Side-chain chemistry at a nanobody interface with general stress protein 26

The site considered here, on general stress protein 26 from Abyssicoccus albus, poses a problem of mixed chemistry. Its strands expose aliphatic and aromatic side chains beside loops rich in lysine and glutamine, so a binder must cover nonpolar surface without stripping water from polar groups it cannot satisfy.

Target sequence: MNAKDIAQNVIKEHRIGVLSTSKDDKPNARYMVFYNDGLELYTKTSDETNKVDEIEENPNVHVLLGYSEPNKKEYIEVRGTAKIVDDEKTIEWIKDVQQKTRIEDSATLQVIHIKPEQMIVHSPSLDQPEVVTV

Starting nanobody: QVQLQESGGGLVQAGGSLRLSCAASGSSVSKYLNTWYRQAPGKQREWVATMDPDGDIVYASSVEGRFTLSRDNAKNTVYLQMNSLKPEDTAVYYCNLAGNIQQYWGQGTQVTVSS

Predicted structure:
């Protein structure tokens, strides 16, 4: 199984990863739920969060996805660019894959699209981490 | 320090129901991604369902329609209602809270579904 195939499997099998953003040379990171279309990553956020402001000033982001056990260390690092999605189809797709439990839907929903530019793939089946350029 | 206590596991016949609870102390569950994982003997830990701080939920396809994740902020507790249980659902179920760079885990509660 090659590095690109491993990356596709990690993305398919893991929903929780770490999104890293930065503003004024100061990084922030948090766990988020990720959705995918192929290698493209999506996540949702509230309109007024720090991460939206940070992405609008610096779209360069890092995503860490996978890694659950010491001896099962398939994970990827995704370096790419993020933007706030404004097309109705993408927003509707994200809303359709979720189930809401809130009494009222008062939170503003924004979707972040992360276009990968480079992936570093880590797997026990590889002699060393491999870079996949996308 | 955040601590998690799972409860509600046990033995149930196929087709039956169980409700798992994850009571948290030391911080509010609403600040975190609230996740249940499960691990059957000899298998990798499997993601089951996650609720984010806004209350939006995603389920693994293997449990969608049968399991319901919910949260009671006043009791600082996350629940997993498991209906239409199958022998394949037999596992230790773990509660997880994930925040910025921190994760917290419970000790696990055993669920056994007999045919």
């Amino acid at each position: 199984m090659n590095a690109k195939d491993i990356a596709q499997n990690v993305i398919k099998e893991h929903r929780i990863g770490v999104l890293s953003t930065s503003k004024d040379d100061k990084p922030n990171a948090r766990y988020m739920v990720f959705y995918n279309d192929g290698l493209e990553l999506y996540t949702k956020t509230s309109d007024e969060t720090n991460k939206v402001d940070e992405i609008e000033e610096n779209p360069n982001v890092h995503v860490l996805l996978g890694y659950s056990e010491p001896n099962k260390k398939e994970y990827i690092e995704v370096r790419g660019t993020a933007k706030i999605v404004d097309d109705e189809k993408t927003i509707e797709w994200i809303k359709d894959v979720q189930q809401k439990t809130r009494i009222e839907d008062s939170a503003t929903l924004q979707v972040i699209h992360i276009k990968p530019e480079q992936m570093i793939v880590h797997s026990p089946s590889l002699d060393q981490p491999e870079v996949v350029t996308v | 320090q955040v601590q998690l206590q799972e409860s509600g596991g046990g033995l149930v016949q196929a087709g039956g129901s169980l409700r798992l609870s994850c009571a948290a102390s030391g911080s509010s569950v609403s600040k975190y991604l609230n996740t249940w994982y499960r691990q059957a003997p000899g298998k990798q830990r499997e993601w089951v369902a996650t609720m984010d701080p806004d209350g939006d939920i995603v389920y693994a396809s293997s449990v969608e329609g049968r399991f319901t994740l919910s949260r009671d902020n006043a009791k600082n507790t996350v629940y997993l209602q498991m209906n239409s249980l199958k022998p394949e659902d037999t596992a230790v179920y773990y509660c997880n809270l994930a925040g910025n760079i921190q994760q917290y885990w419970g000790q696990g509660t055993q669920v056994t579904v007999s045919s």

The structures and binding effects described here all come from computation, with no measurement behind them. Numbering runs sequentially along each chain and follows no antibody scheme. Every change is made in the binder, and each variant is built on and compared with the baseline, the best design so far.

1. D52Y+V58S alters two CDR2 residues: Asp52, which forms a salt bridge with target Lys44, and Val58, which rests against target Tyr35 and Gln98. Per the model, binding moves sharply downward, and the baseline stands. No reliable pose emerges. Removing a charge pair and a nonpolar contact together is a plausible cause, though their shares cannot be separated.

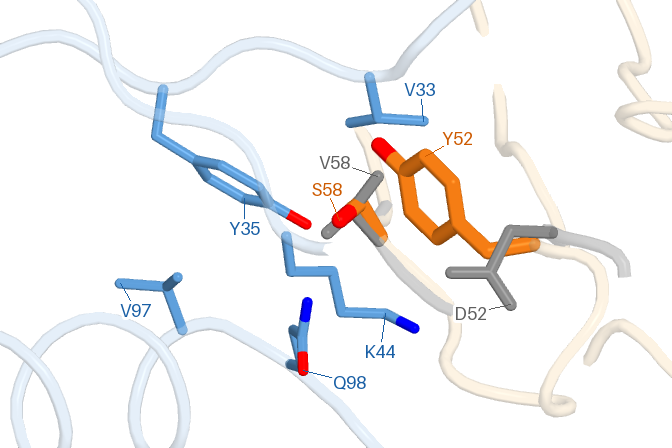
D52Y+V58S overlaid on the baseline pose near target Tyr35, Lys44 and Gln98, with old side chains gray, new ones orange and target residues blue. In every panel, a dashed line is a polar contact in that particular model; the text counts only contacts that most of the models share.

2. D56Y+A98I replaces CDR2 Asp56, which pairs with target Lys44 and Lys100 and touches Gln98, and CDR3 Ala98, which lies against target Tyr31. The predicted effect on binding is strongly favorable, and this variant becomes the baseline. Tyr56 packs against target Gln98 and Lys100, while Ile98 reaches target Ile16 as well as Tyr31. Binder Trp47 and Ser61 gain contacts with target Glu13. Added packing apparently outweighs the salt bridges lost at binder positions 54 and 56, although neither change can take sole credit.

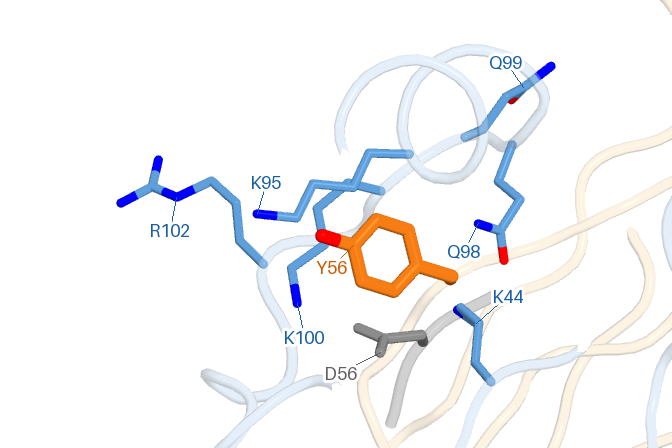
D56Y among target Lys44, Lys95, Gln98 and Lys100.

3. I57L+V58Y changes CDR2 Ile57, whose backbone bonds to that of target Gln99 and which touches Thr101, and Val58, now against target Arg15 and Gln98. The variant is predicted to engage the target less strongly than the baseline and is set aside. Leu57 keeps the backbone bond, and Tyr58 meets target Val33 and Tyr35, but binder Leu33 loses Val33 and the contacts with target Glu13 disappear. The larger ring may displace neighboring interactions.

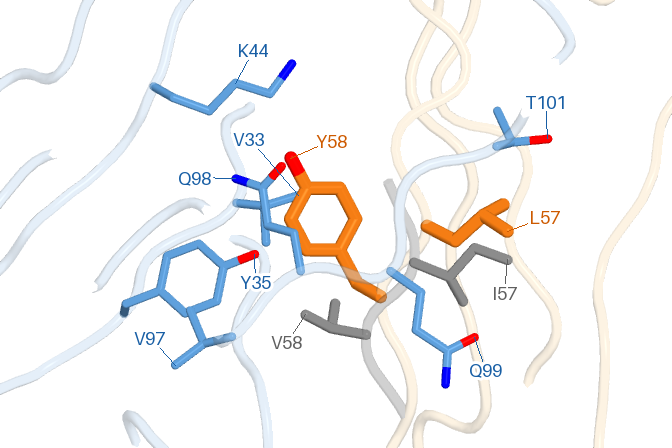
I57L+V58Y with target Val33, Tyr35, Gln99 and Thr101.

4. T50Y+V58D replaces CDR2 Thr50, which grazes target Ile16 and Val33, and Val58, the partner of target Arg15 and Gln98. Modelled binding falls far below the baseline. The pose shifts: Tyr50 contacts target Val33 and hydrogen-bonds to Tyr35, Asp58 makes only marginal contact, and binder Gly55 loses its backbone bond to target Thr101. The ring's new contacts may come at the expense of the overall fit, and aspartate probably replaces valine's packing poorly.

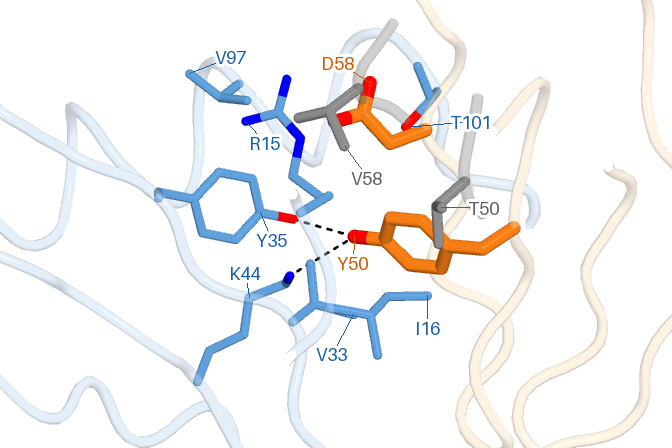
T50Y+V58D with target Arg15, Ile16, Val33 and Tyr35.

5. T50M+I57Q again changes Thr50, near target Ile16 and Val33, along with Ile57, beside target Gln99 and Thr101. The computed effect on binding is strongly unfavorable. The binder cannot be placed with confidence, so any explanation is tentative: position 50 may lack room for a long side chain, and position 57 may prefer a nonpolar one.

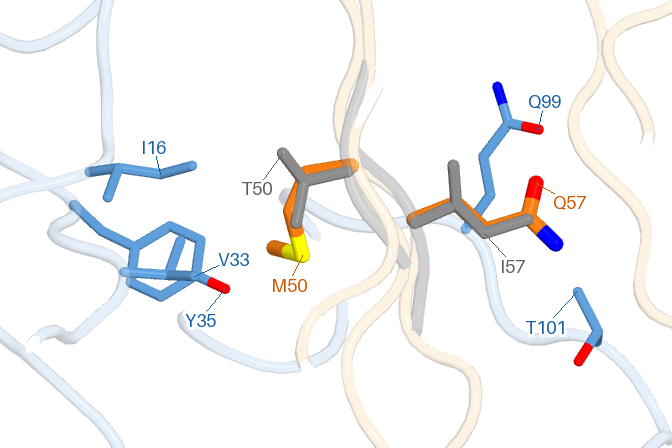
T50M+I57Q overlaid on the baseline pose near target Ile16, Val33, Gln99 and Thr101.

6. P53Y+Y59L alters CDR2 Pro53, which skims target Glu104, and Tyr59, which lies against target Gln99. This variant is expected to bind less strongly than the baseline. Tyr53 finds no steady partner, and Leu59 scarcely reaches Gln99. Loss of the broad aromatic contact could explain the decline, as could loss of proline's restraint on the loop.

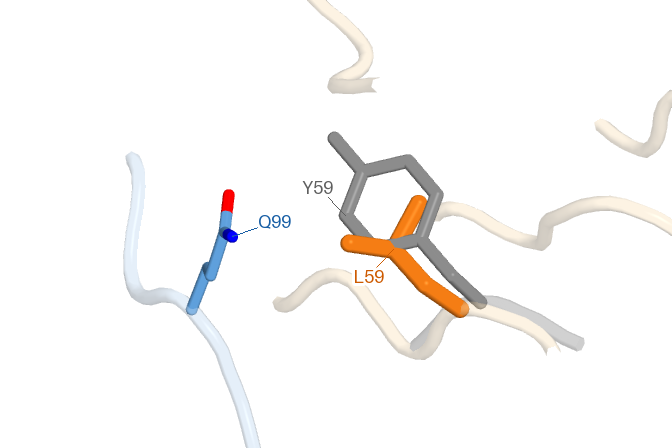
Y59L beside target Gln99.

7. I57L+G99W changes Ile57, backbone-bonded to target Gln99 and touching Thr101, and CDR3 Gly99, in faint contact with target Tyr31. Per the model, binding moves upward, and both changes enter the baseline. Leu57 retains the earlier contacts and adds packing against Gln99, whereas Trp99 has no consistent target contact. Binder Arg45 gains a hydrogen bond to target Lys72, and binder Ile98 loses target Ile16. Leucine may fit the target loop better, which would implicate Tyr58 in variant 3, but an indirect contribution from tryptophan remains possible.

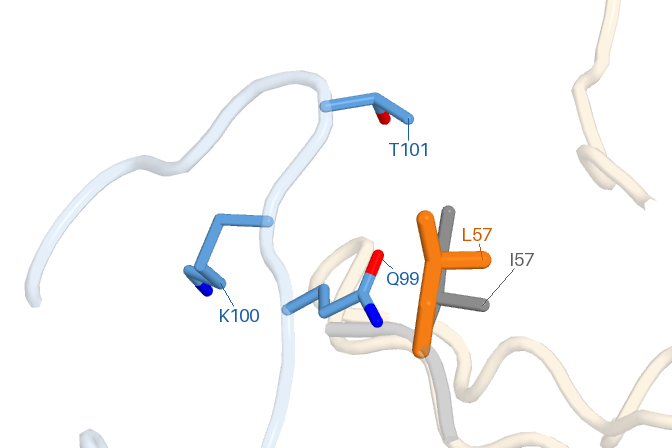
I57L alongside target Gln99, Lys100 and Thr101.

8. D52I+Y59A replaces Asp52, paired with target Lys44, and Tyr59, set against target Gln99. The predicted effect on binding is strongly unfavorable relative to the new baseline, and no dependable pose is found. Isoleucine cannot pair with lysine and alanine offers little surface, so either change could be responsible.

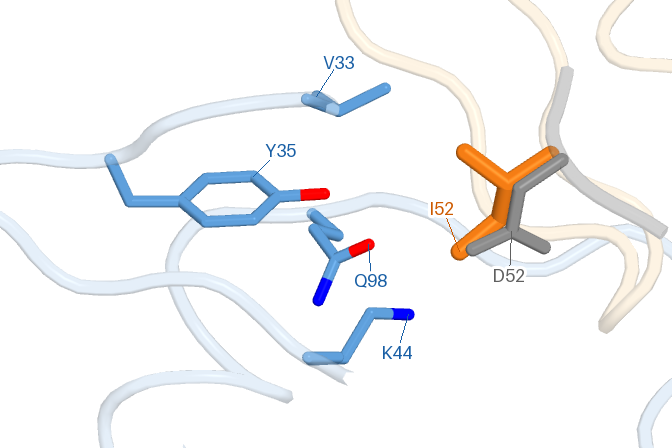
D52I overlaid on the baseline pose near target Val33, Tyr35, Lys44 and Gln98.

9. D52S+Y56H changes Asp52, the partner of target Lys44, and Tyr56, which now packs against target Lys95, Gln98 and Lys100 and hydrogen-bonds to the last. The variant is modelled as engaging the target far less strongly than the baseline, with its placement unresolved. A small polar group may be no substitute for the charge at position 52, and histidine offers less packing surface than tyrosine.

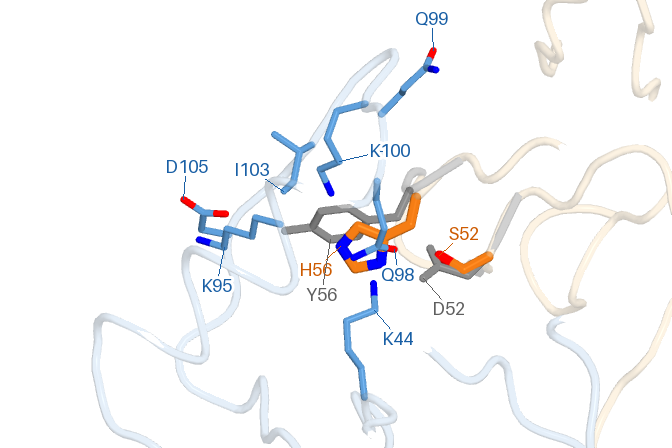
D52S+Y56H overlaid on the baseline pose near target Lys44, Lys95, Gln98 and Lys100.

10. L33N+Y59N puts amides in place of CDR1 Leu33, which contacts target Val33, and Tyr59, which contacts target Gln99. Computed binding drops steeply, and no credible pose results. Asparagine is costly to remove from water and probably reproduces neither leucine's nonpolar contact nor tyrosine's flat face.

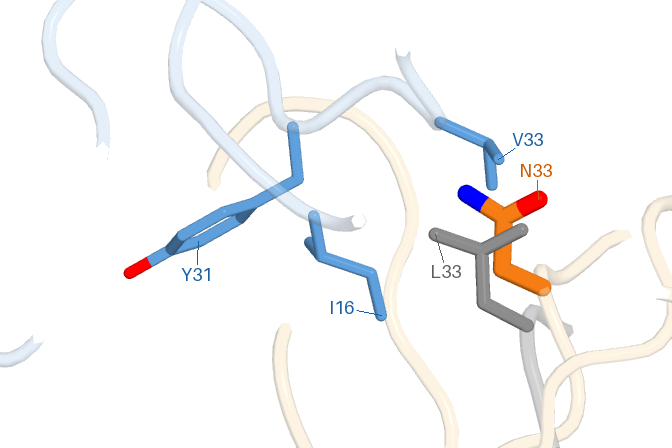
L33N with target Ile16, Tyr31 and Val33.

11. L33E+L57G replaces Leu33, against target Val33, and Leu57, against target Gln99 and Thr101. The expected effect on binding is strongly unfavorable. The complex is too uncertain for contacts to be assigned. Glutamate would bring charge to a nonpolar patch, while glycine removes side-chain packing and may loosen the backbone that bonds to Gln99.

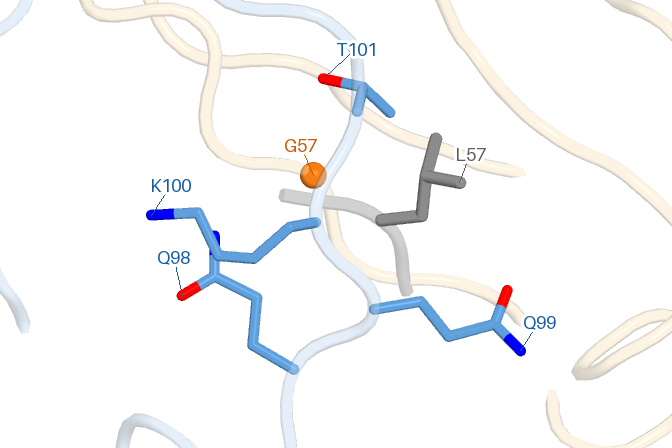
L57G beside target Gln98, Gln99, Lys100 and Thr101.

12. Y56L+L57R alters Tyr56, which covers target Lys95, Gln98 and Lys100, and Leu57, which holds target Gln99 and Thr101. This variant is predicted to bind far less strongly than the baseline. Leu56 lies against target Tyr35, Lys44 and Gln98, while Arg57 bonds to the backbone of target Thr101 and touches Ile103. The backbone bond to Gln99 disappears, and binder Val58 and Tyr59 lose their glutamine partners, suggesting that CDR2 has slipped along the target loop.

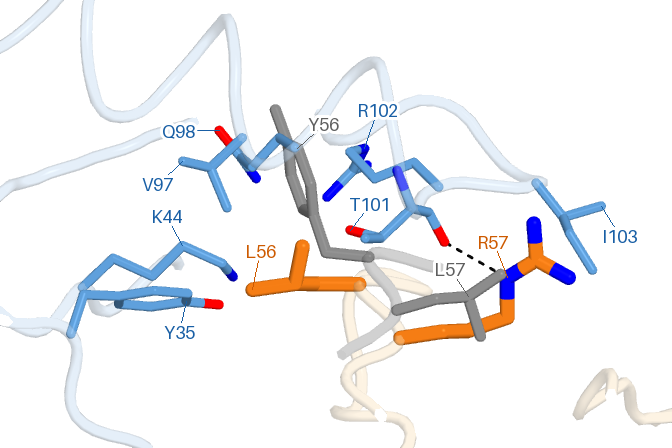
Y56L+L57R with target Tyr35, Lys44, Gln98, Thr101 and Ile103.

13. M51L+V58E changes CDR2 Met51, which brushes target Thr101, and Val58, which in this baseline contacts target Tyr35 and Gln98. Per the model, binding moves far downward, and the pose is undetermined. As with aspartate in variant 4, an acid may suit position 58 poorly, although an effect of Leu51 on the binder's own structure cannot be excluded.

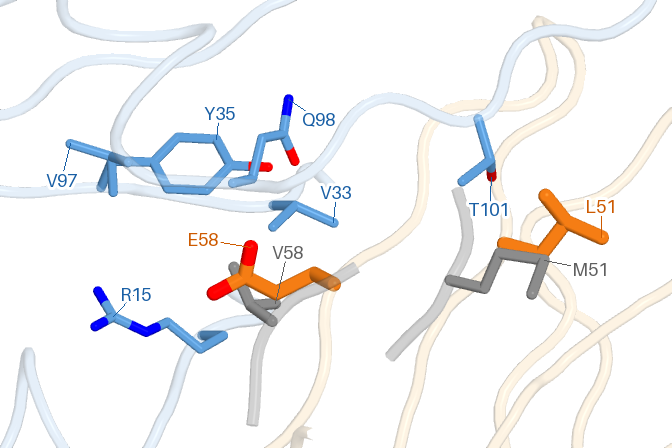
M51L+V58E with target Arg15, Tyr35, Gln98 and Thr101.

14. N100M+I101W alters CDR3 Asn100, whose backbone bonds to that of target Tyr31, and Ile101, which lightly touches target Ala29 and Tyr31. The computed effect on binding is strongly unfavorable. Met100 keeps the bond and adds contact with target Arg30, while Trp101 remains peripheral. Packing is gained at target Ile16 and Lys44, but binder Tyr37 loses target Ser68, and binder Gln44 loses its bonds to the backbone of target Asn71 and Lys73. These framework losses may outweigh the gains.

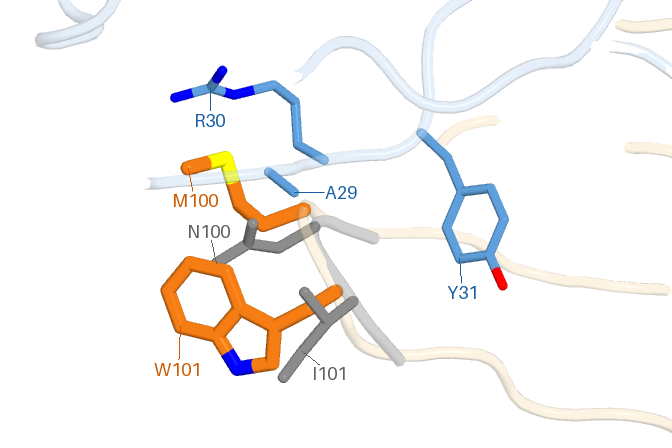
N100M+I101W beside target Ala29, Arg30 and Tyr31.

15. D52W+Y56D replaces Asp52, salt-bridged to target Lys44, and Tyr56, against target Lys95, Gln98 and Lys100. The variant is predicted to engage the target far less strongly than the baseline and yields no trustworthy pose. An acid at position 56 apparently cannot compensate for tryptophan at 52, and restoring it also sacrifices the tyrosine's packing.

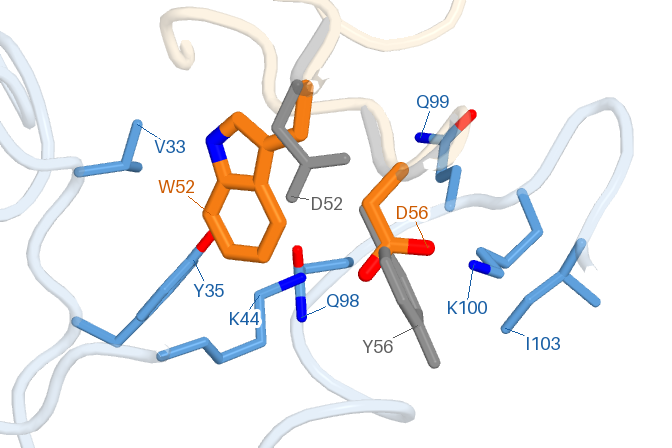
D52W+Y56D overlaid on the baseline pose near target Tyr35, Lys44, Gln98 and Lys100.

The best design overall is variant 7, which carries D56Y+I57L+A98I+G99W. Its predicted binding is far better than that of the starting nanobody, and its interface is modelled with moderate confidence.

Final sequence: QVQLQESGGGLVQAGGSLRLSCAASGSSVSKYLNTWYRQAPGKQREWVATMDPDGYLVYASSVEGRFTLSRDNAKNTVYLQMNSLKPEDTAVYYCNLIWNIQQYWGQGTQVTVSS

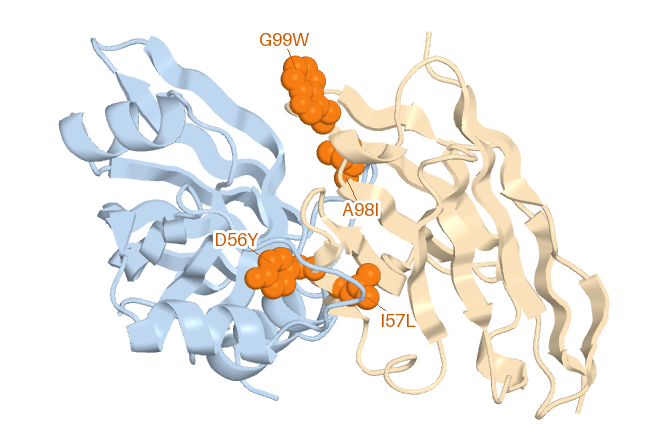
The final complex, with the target pale blue, the binder pale orange and side chains that differ from the start as orange spheres.

Because changes come in pairs, preferences at single positions remain inferences. The predictions favor a CDR2 that combines a well-placed charge with close packing. Binder Asp52 supplies the charge opposite target Lys44, and every variant replacing it loses a reliable pose. Along the target loop from Gln98 to Thr101, the favored binder residues are tyrosine at 56, a branched nonpolar residue such as leucine at 57 with its backbone bond intact, compact valine at 58 and tyrosine at 59.

Beyond CDR2, the predictions favor nonpolar binder residues at 33 and 98, facing target Val33 and Tyr31, and preserved framework contacts with target Glu13 to Arg15 and Ser68 to Lys73. Binder Trp99 is accommodated, though its contacts reveal no role. The predictions disfavor larger residues at binder position 50, polar replacements at 33 and 57, acids or a bulky ring at 58, and added bulk at 100 and 101 that gains local contact while the framework loses its hold.